Reshaping a nanobody interface against an ABM domain-containing protein

A surface that mixes acidic side chains with small nonpolar patches poses a chemical problem: a binder must cover the patches without cutting the charges off from water or another polar partner. The target here, an ABM domain-containing protein, presented such a surface across its helices and neighbouring strands. All structures and binding effects described here were computed, and however reasonable they look, none was measured.

The target sequence: MSEQIRLVILITTLPGRGHEQIAAFERLAPTVRAEEGCLRYDLHQVAGDPDRFVLIEQWAGRQALDAHDAAPHMVEADAANKAFRAGPAEVIRLAADPVA

The starting nanobody: QVQLVETGGGLVQPGGSLRLSCTASGFSLTDSNSHWVRQAPGKGLEWLSGIGGESGTTFYADSVKGRFTISRDNAKNTLYLQMNSLQPDDTAVYFCAKKAPESLGVRGFYWGQGTQVTVSS

Predicted structure:
């Protein structure tokens, strides 16, 4: 069993385009959640800022995350997302275990 | 500077072959996954093939399995797509894309500018 991988993804859209991030996530999430080793895939809008989001991801191991990064739906989503994203999403990798 | 440059496109007759190249600079192709994608006239993007960064594991869309082969030369930092048995509906602009390396702390892909492949008698 590989160590689980926990990610926090910081997303900013162009001003006034946060609704497009939500729509894109609603279309994509069922496919991602069905991927082997996807344990969590949840988008949160930042309170008070409709153009900022936090995506919470949890993967069973490195192989699952690598497969996700290689998945056709992720490559195609990246190309489409450029229309409304303000820049690349920042990735924060968390320690495998939460602090007790 | 991170850059991806596709070459090797051109005009080919049906049944013919081409090898596309994508040369990377500013990073190593082995530090993240790379892909080939195409866009036919008037259509959306179609993912064709991918290769794992460290693992080198290859993946193919059903539409191109058996005809297309992805490969990589790490010494030349170059990604290849060997395309055989080309047909007119393979006509498209072909792009390479590379997952941003984990060390950069971002999610996304770098994209080349594309190379035109035209299959016509």
């Amino acid at each position: 069993m590989s160590e689980q991988i926990r990610l926090v993804i910081l997303i900013t859209t162009l001003p006034g385009r946060g609704h497009e991030q939500i729509a894109a996530f609603e279309r994509l999430a069922p496919t991602v959640r069905a991927e082997e080793g996807c344990l969590r895939y949840d988008l949160h809008q930042v309170a008070g800022d409709p153009d900022r989001f936090v995506l919470i991801e949890q993967w069973a191991g490195r192989q699952a995350l690598d497969a996700h990064d290689a998945a056709p739906h992720m490559v195609e989503a990246d190309a489409a997302n450029k229309a409304f994203r303000a820049g690349p999403a920042e990735v924060i990798r968390l320690a495998a275990d939460p602090v007790a | 500077q991170v850059q991806l440059v596709e070459t090797g496109g051109g005009l080919v007759q049906p049944g013919g072959s081409l090898r596309l190249s994508c040369t990377a600079s500013g990073f190593s192709l082995t530090d993240s996954n790379s892909h080939w994608v195409r866009q036919a006239p008037g259509k959306g993007l179609e993912w064709l093939s991918g290769i794992g960064g460290e693992s080198g594991t290859t993946f193919y869309a059903d539409s191109v399995k058996g005809r297309f082969t992805i490969s990589r030369d790490n010494a030349k930092n170059t990604l290849y797509l060997q395309m055989n048995s080309l047909q007119p509906d393979d006509t498209a602009v072909y792009f390479c894309a590379k997952k941003a390396p984990e060390s950069l702390g971002v999610r996304g892909f770098y994209w080349g500018q594309g190379t035109q492949v035209t299959v016509s008698s």

Residues are numbered sequentially along each chain, not by an antibody scheme. At the outset, the nanobody's CDR3 loop ran along target A89 and V91 and reached the acidic E57 and D69, while CDR1 and framework residues met the helices. Each mutant was made from, and compared with, the current lead, initially this starting design.

The first mutation, K99H, replaced a CDR3 lysine that rested against target D69. The mutant ranked lower. Histidine kept that contact and added a hydrogen bond to D69, and binder R107 gained one to target H68, so the contacts did not explain the result. Giving up a positive charge beside an acid may have contributed.

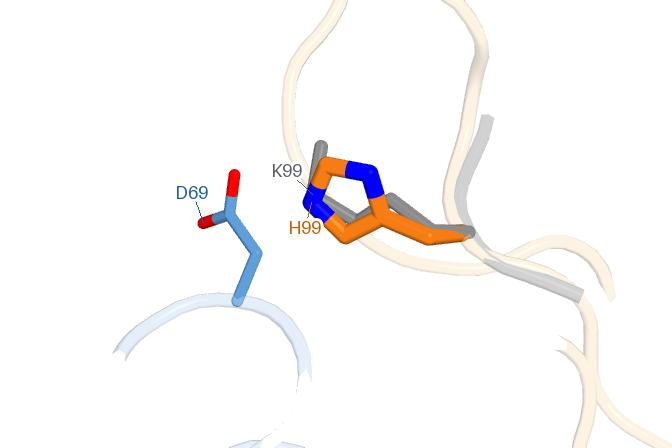
K99H beside target D69, with the old side chain in gray, the new one in orange and target residues in blue. The close-ups each come from a single predicted structure, whose polar contacts are dashed; the text follows the consensus of the predictions, so the two can differ.

N33S and V106L came together. In CDR1, N33 hydrogen-bonded to the backbone of target D66, while in CDR3, V106 lay against target P88. The predicted effect was positive, and this mutant became the current lead. S33 settled against target A70, whereas L106 only grazed P88, A89 and V91. Binder R107 and F109 also picked up target V91 and M74, respectively. Closer nonpolar packing may have helped, but this comparison could not assign the gain to either mutation.

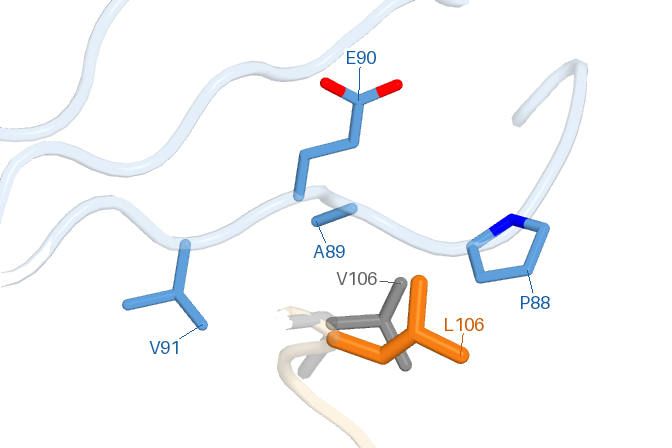
V106L with target P88, A89, E90 and V91.

H35D and F109Y changed two residues facing the helices: H35 in CDR1 touched target A70 and V75, and F109 in CDR3 touched M74, V75 and D78. The pair ranked far worse, and no reliable binding pose emerged. A carboxylate or an added hydroxyl could be costly to bury near V75.

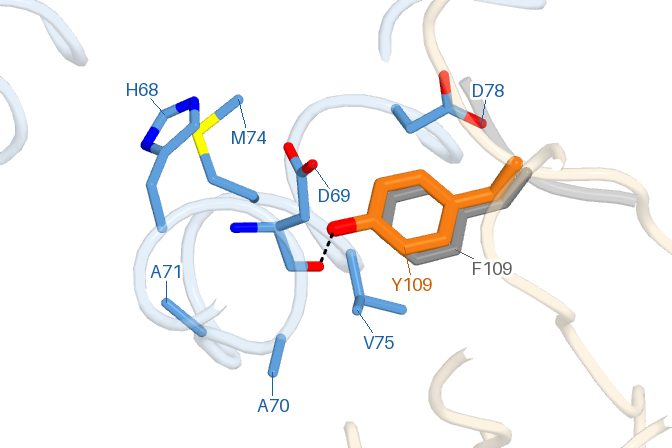
F109Y among target residues including D69, M74, V75 and D78.

K99R put arginine in place of the lysine lying against target D69. It scored below the current lead. Arginine formed a salt bridge with D69, but framework L45 lost a contact with target A79. Since charge was preserved this time, lysine's slender shape may have mattered too: both replacements had broader ends.

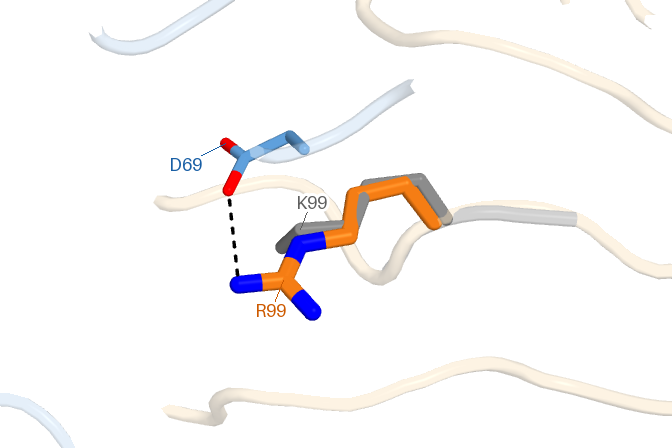
K99R beside target D69.

In CDR3, E102P removed a salt bridge to target R62, and the accompanying S103N changed a residue with no persistent target contact. The predicted effect was strongly negative. Proline only brushed R62, and N103 stayed unengaged. Proline's restricted backbone might have distorted the loop, although the two mutations were not separated.

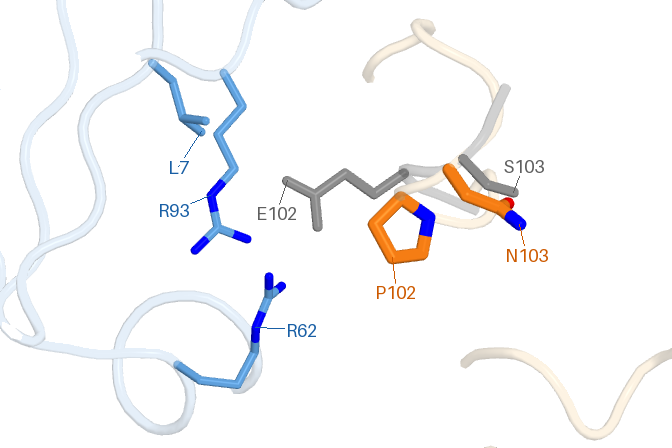
E102P and S103N with target L7, R62 and R93.

E102G removed the same salt bridge, this time alongside G108A, at a glycine that lightly touched target D78. This mutant ranked far lower. G102 found no partner, and although binder A108 and L106 lay against target P88, contacts from binder L45, W47 and F109 to the helices were lost. Shifting a glycine's flexibility from one part of the loop to another may have disturbed how the nanobody sat.

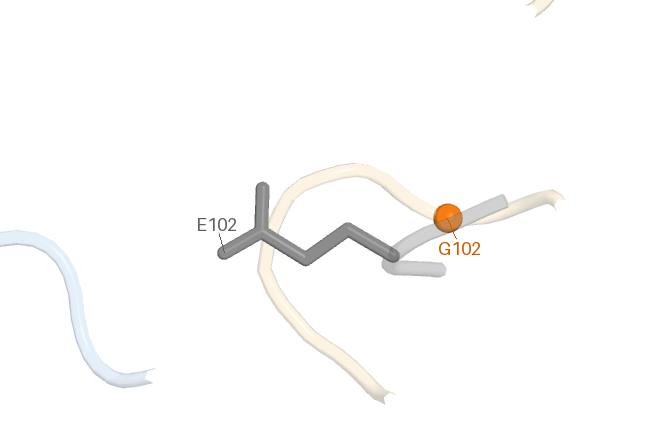
E102G, with the old binder laid onto the new pose and no target residue near enough to draw.

R107L and F109N altered two heavily engaged CDR3 residues. R107 made salt bridges with target E57 and D69, touched I9 and V91, and paired its backbone with A89; F109 covered target M74, V75 and D78. The mutant was predicted to bind far worse and could not be placed with confidence. Leucine cannot balance the acids, and asparagine lacks a broad nonpolar face, so either loss could have mattered.

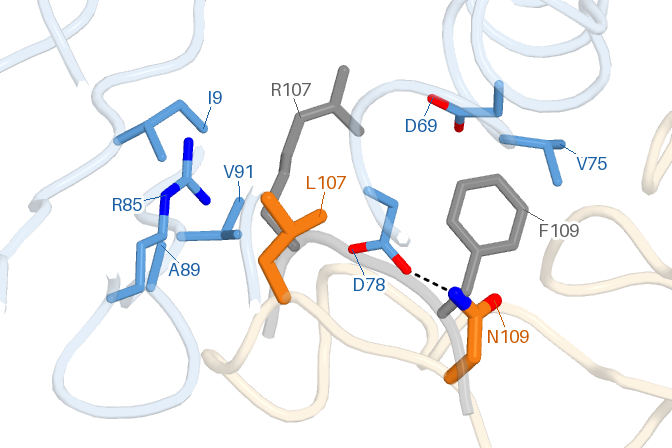
R107L and F109N with target residues including I9, D69, V75, D78 and A89.

T57S trimmed a methyl group from a CDR2 residue that made no lasting contact with the target. The predicted effect was about neutral, and the mutation was not kept. Serine was equally unengaged, which probably explained the indifference.

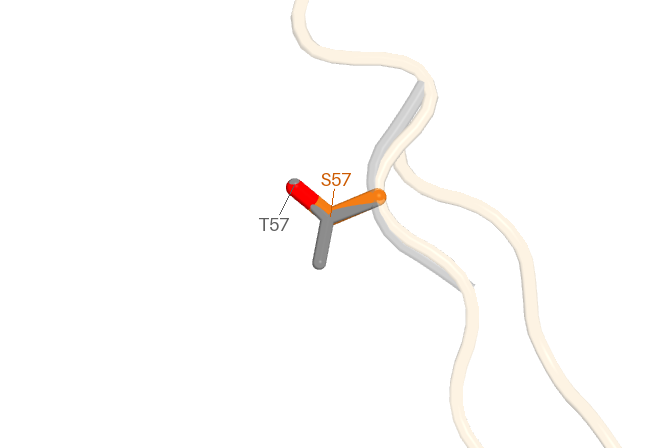
T57S, with no target residue close enough to be shown.

E102M and F109K replaced the glutamate paired with target R62 and the ring covering target M74, V75 and D78. Together they scored far below the current lead, without a dependable pose. Burying lysine's charge against methionine and valine was a plausible cause, though the pair said little about E102M itself.

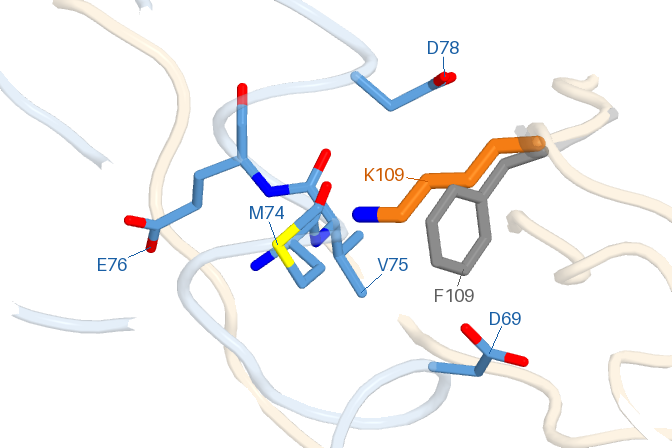
F109K, laid onto the earlier design's pose, with target D69, M74, V75, E76 and D78.

F109N was then made alone, removing the same ring from target M74, V75 and D78. It ranked far worse, and again the binding pose was uncertain. This single change therefore sufficed for a large predicted loss, probably because a small polar amide could not cover the nonpolar patch.

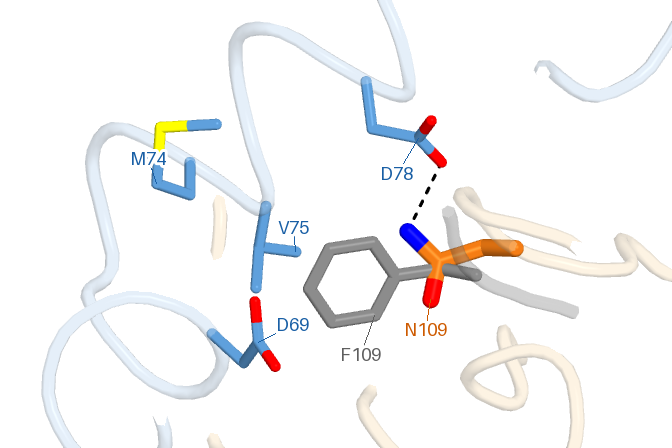
F109N with target D69, M74, V75 and D78.

L106V restored the original valine where leucine had been skimming target P88, A89 and V91. The mutant ranked higher and became the current lead. Valine sat against P88 again, and the backbone of binder F109 gained a hydrogen bond to target K82, although a few packing contacts elsewhere disappeared. The shorter side chain seemed to fit better beside the proline. With N33S now the only difference from the start, the earlier gain could be credited to serine. Reverting one member of a pair can thus expose an unhelpful passenger.

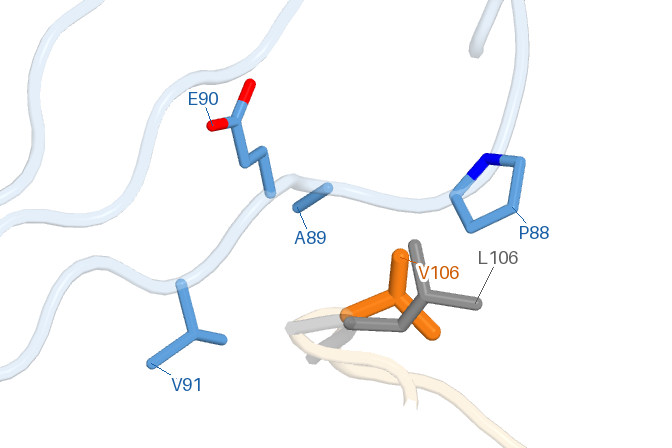
L106V with target P88, A89, E90 and V91.

R107F exchanged the arginine that bridged target E57 and D69 and touched I9 for an aromatic ring. The predicted effect was negative. Phenylalanine kept the backbone hydrogen bond to target A89 and reached M74, but both salt bridges were gone. Nonpolar contact apparently could not replace a positive charge between two acids.

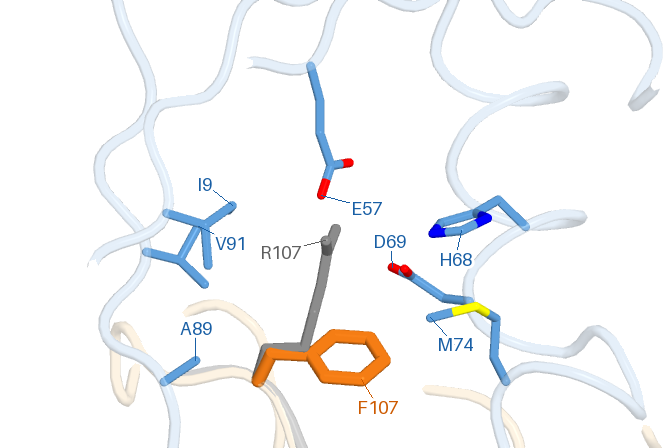
R107F with target residues including I9, E57, D69, M74 and A89.

E102M returned, now with L104S. E102 still formed its salt bridge to target R62, while L104 had no regular target partner. Predicted to bind better, this mutant became the current lead. M102 lay against target L7 and V91, and S104 remained free. Binder L45, R107 and W111 regained packing contacts, while F109 lost its bond to target K82. Methionine's flexible nonpolar chain may have gained more on the strands than the salt bridge had offered, an option unavailable to proline or glycine. Replacing an unengaged leucine could also have helped.

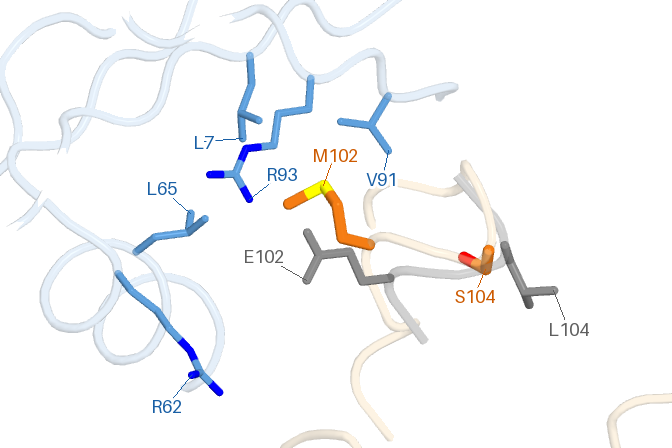
E102M and L104S with target L7, R62, L65, V91 and R93.

A97Y and G105L enlarged two small CDR3 residues. A97 just reached target V75, and G105 made a backbone-to-backbone hydrogen bond with target V91. The mutant ranked far lower and gave no trustworthy pose. Tyrosine may have crowded the base of the loop, or leucine may have upset the backbone pairing.

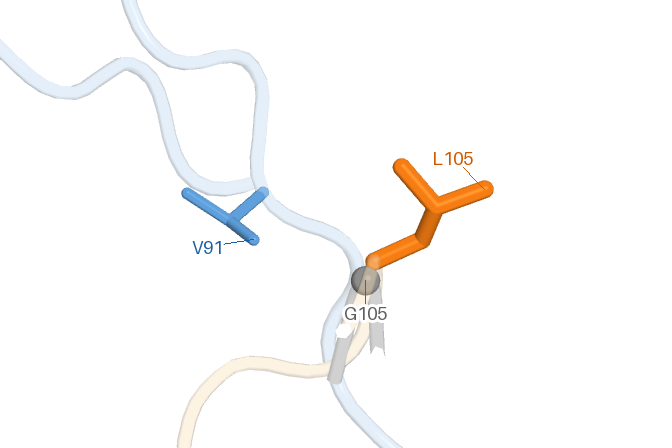
G105L beside target V91.

M102E and V106R put charges where methionine touched target L7 and V91 and valine touched P88. This combination scored below the current lead. E102 formed salt bridges with target R62 and R93 but left the nonpolar patch, while R106 kept the P88 contact and brought its charge close to target K82. Lost packing, repulsion or both probably outweighed the new ion pairs.

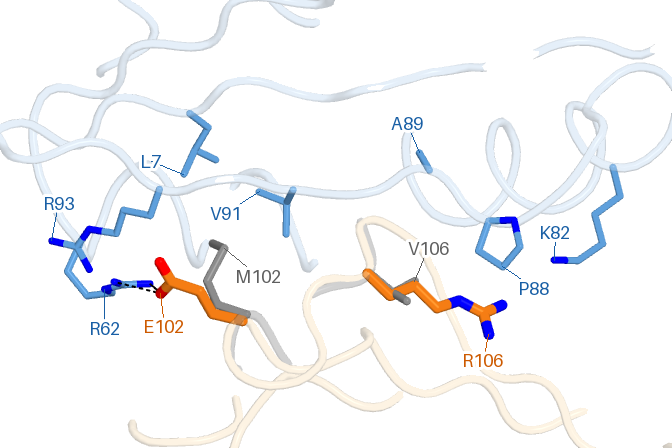
M102E and V106R with target residues including L7, R62, K82, P88 and R93.

A97F changed only the alanine at the fringe of target V75. The predicted effect was strongly negative, and the complex could not be modelled reliably. As with the tyrosine-containing mutant, the likely problem was too little room for a ring at the base of CDR3.

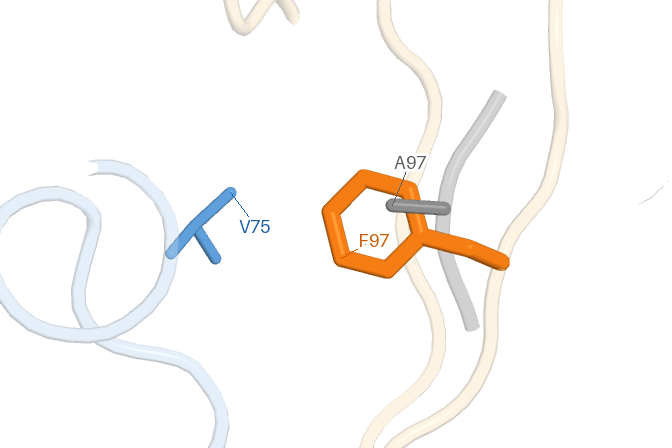
A97F beside target V75.

R107I and F109W replaced the arginine between target E57 and D69 and the phenylalanine over target M74, V75 and D78. The mutant ranked far worse. Its pose shifted, and I107 retained the backbone bond to target A89 without the salt bridges. W109 hydrogen-bonded to target D78 but no longer touched M74. New hydrogen bonds from binder S33 to target D69 apparently could not offset these losses and the loosened helix contacts of binder H35, L45 and W47.

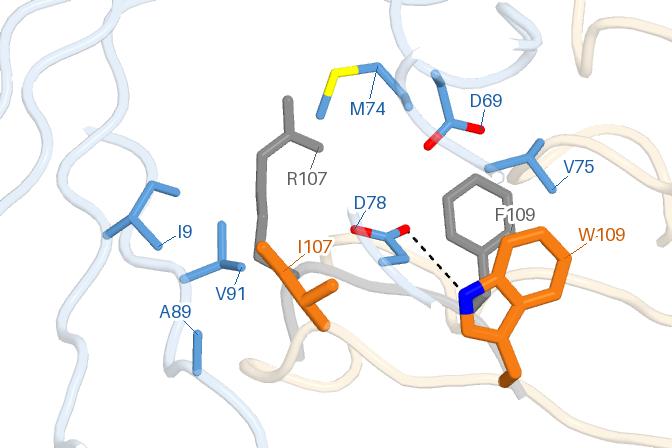
R107I and F109W with target residues including I9, D69, M74, D78 and A89.

G52M added a side chain at a CDR2 position that had no stable contact with the target. It scored above the current lead and took its place. M52 reached target A70, and binder F59 now touched that alanine as well. Methionine probably filled spare space and extended the nonpolar cover over the helix.

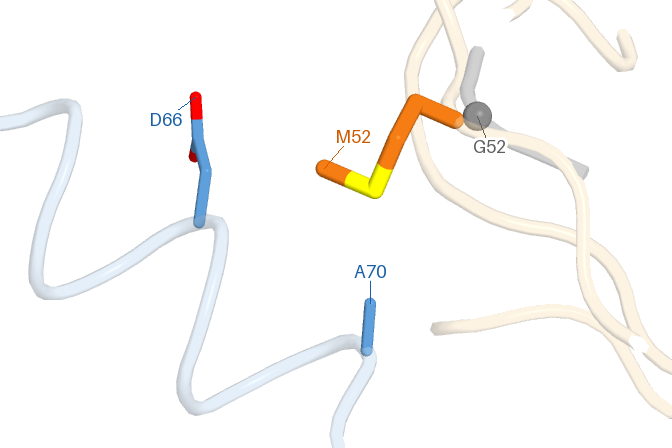
G52M with target D66 and A70.

H35M and M102W changed the histidine against target A70 and V75 and the methionine against target L7 and V91. The mutant was predicted to bind worse. M35 kept the same partners, while W102 held V91 but traded L7 for R93. CDR1 gained hydrogen bonds to target R62 and D66, yet framework L45 and W47 lost their contacts with target A79 and E76. Either mutation might have tipped the nanobody away from that end of the helix.

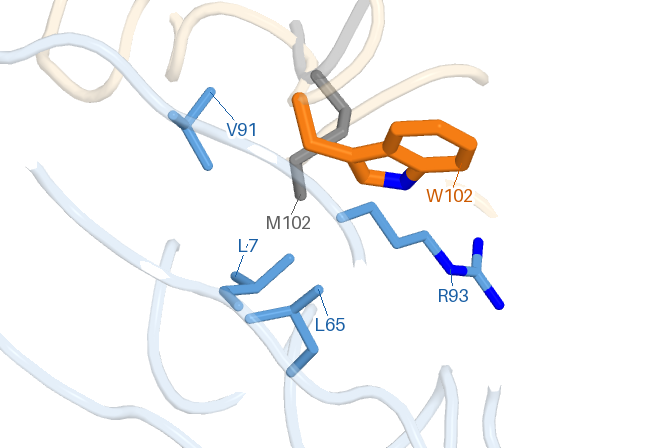
M102W with target L7, L65, V91 and R93.

The best design overall was the lead that emerged from G52M. It carried N33S, G52M, E102M and L104S, ranked far better than the start, and had a confidently predicted interface.

Its sequence: QVQLVETGGGLVQPGGSLRLSCTASGFSLTDSSSHWVRQAPGKGLEWLSGIMGESGTTFYADSVKGRFTISRDNAKNTLYLQMNSLQPDDTAVYFCAKKAPMSSGVRGFYWGQGTQVTVSS

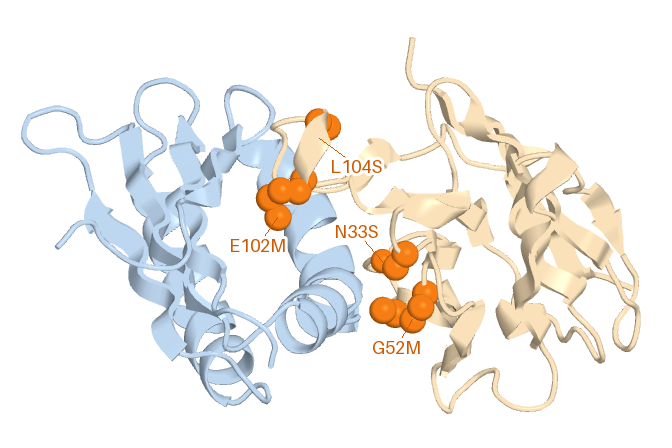
The final complex, with the target in pale blue, the binder in pale orange and the side chains that differ from the start as orange spheres.

For this target, the predictions favored a binder anchored by arginine at 107, between target E57 and D69, and phenylalanine at 109, over target M74 and V75. The backbones of binder G105 and R107 paired with target V91 and A89, while binder H35, L45, W47 and W111 covered the helices. Around that core, the preferred binder residues were lysine at 99, a compact valine at 106 beside target P88, and serine at 33 with methionine at 52 around target A70. Methionine at 102, tested favorably together with serine at 104, covered target L7 and V91.

The predictions disfavored aromatic bulk at binder position 97, an uncharged residue at 107 and a small polar one at 109. Paired mutations also cast doubt on aspartate at 35, proline or glycine at 102, and a positive charge at 106 near target K82. Extra hydrogen bonds or salt bridges were no guarantee of a higher rank; the favored designs added modest nonpolar contact at the edges and left the charged and aromatic anchors intact.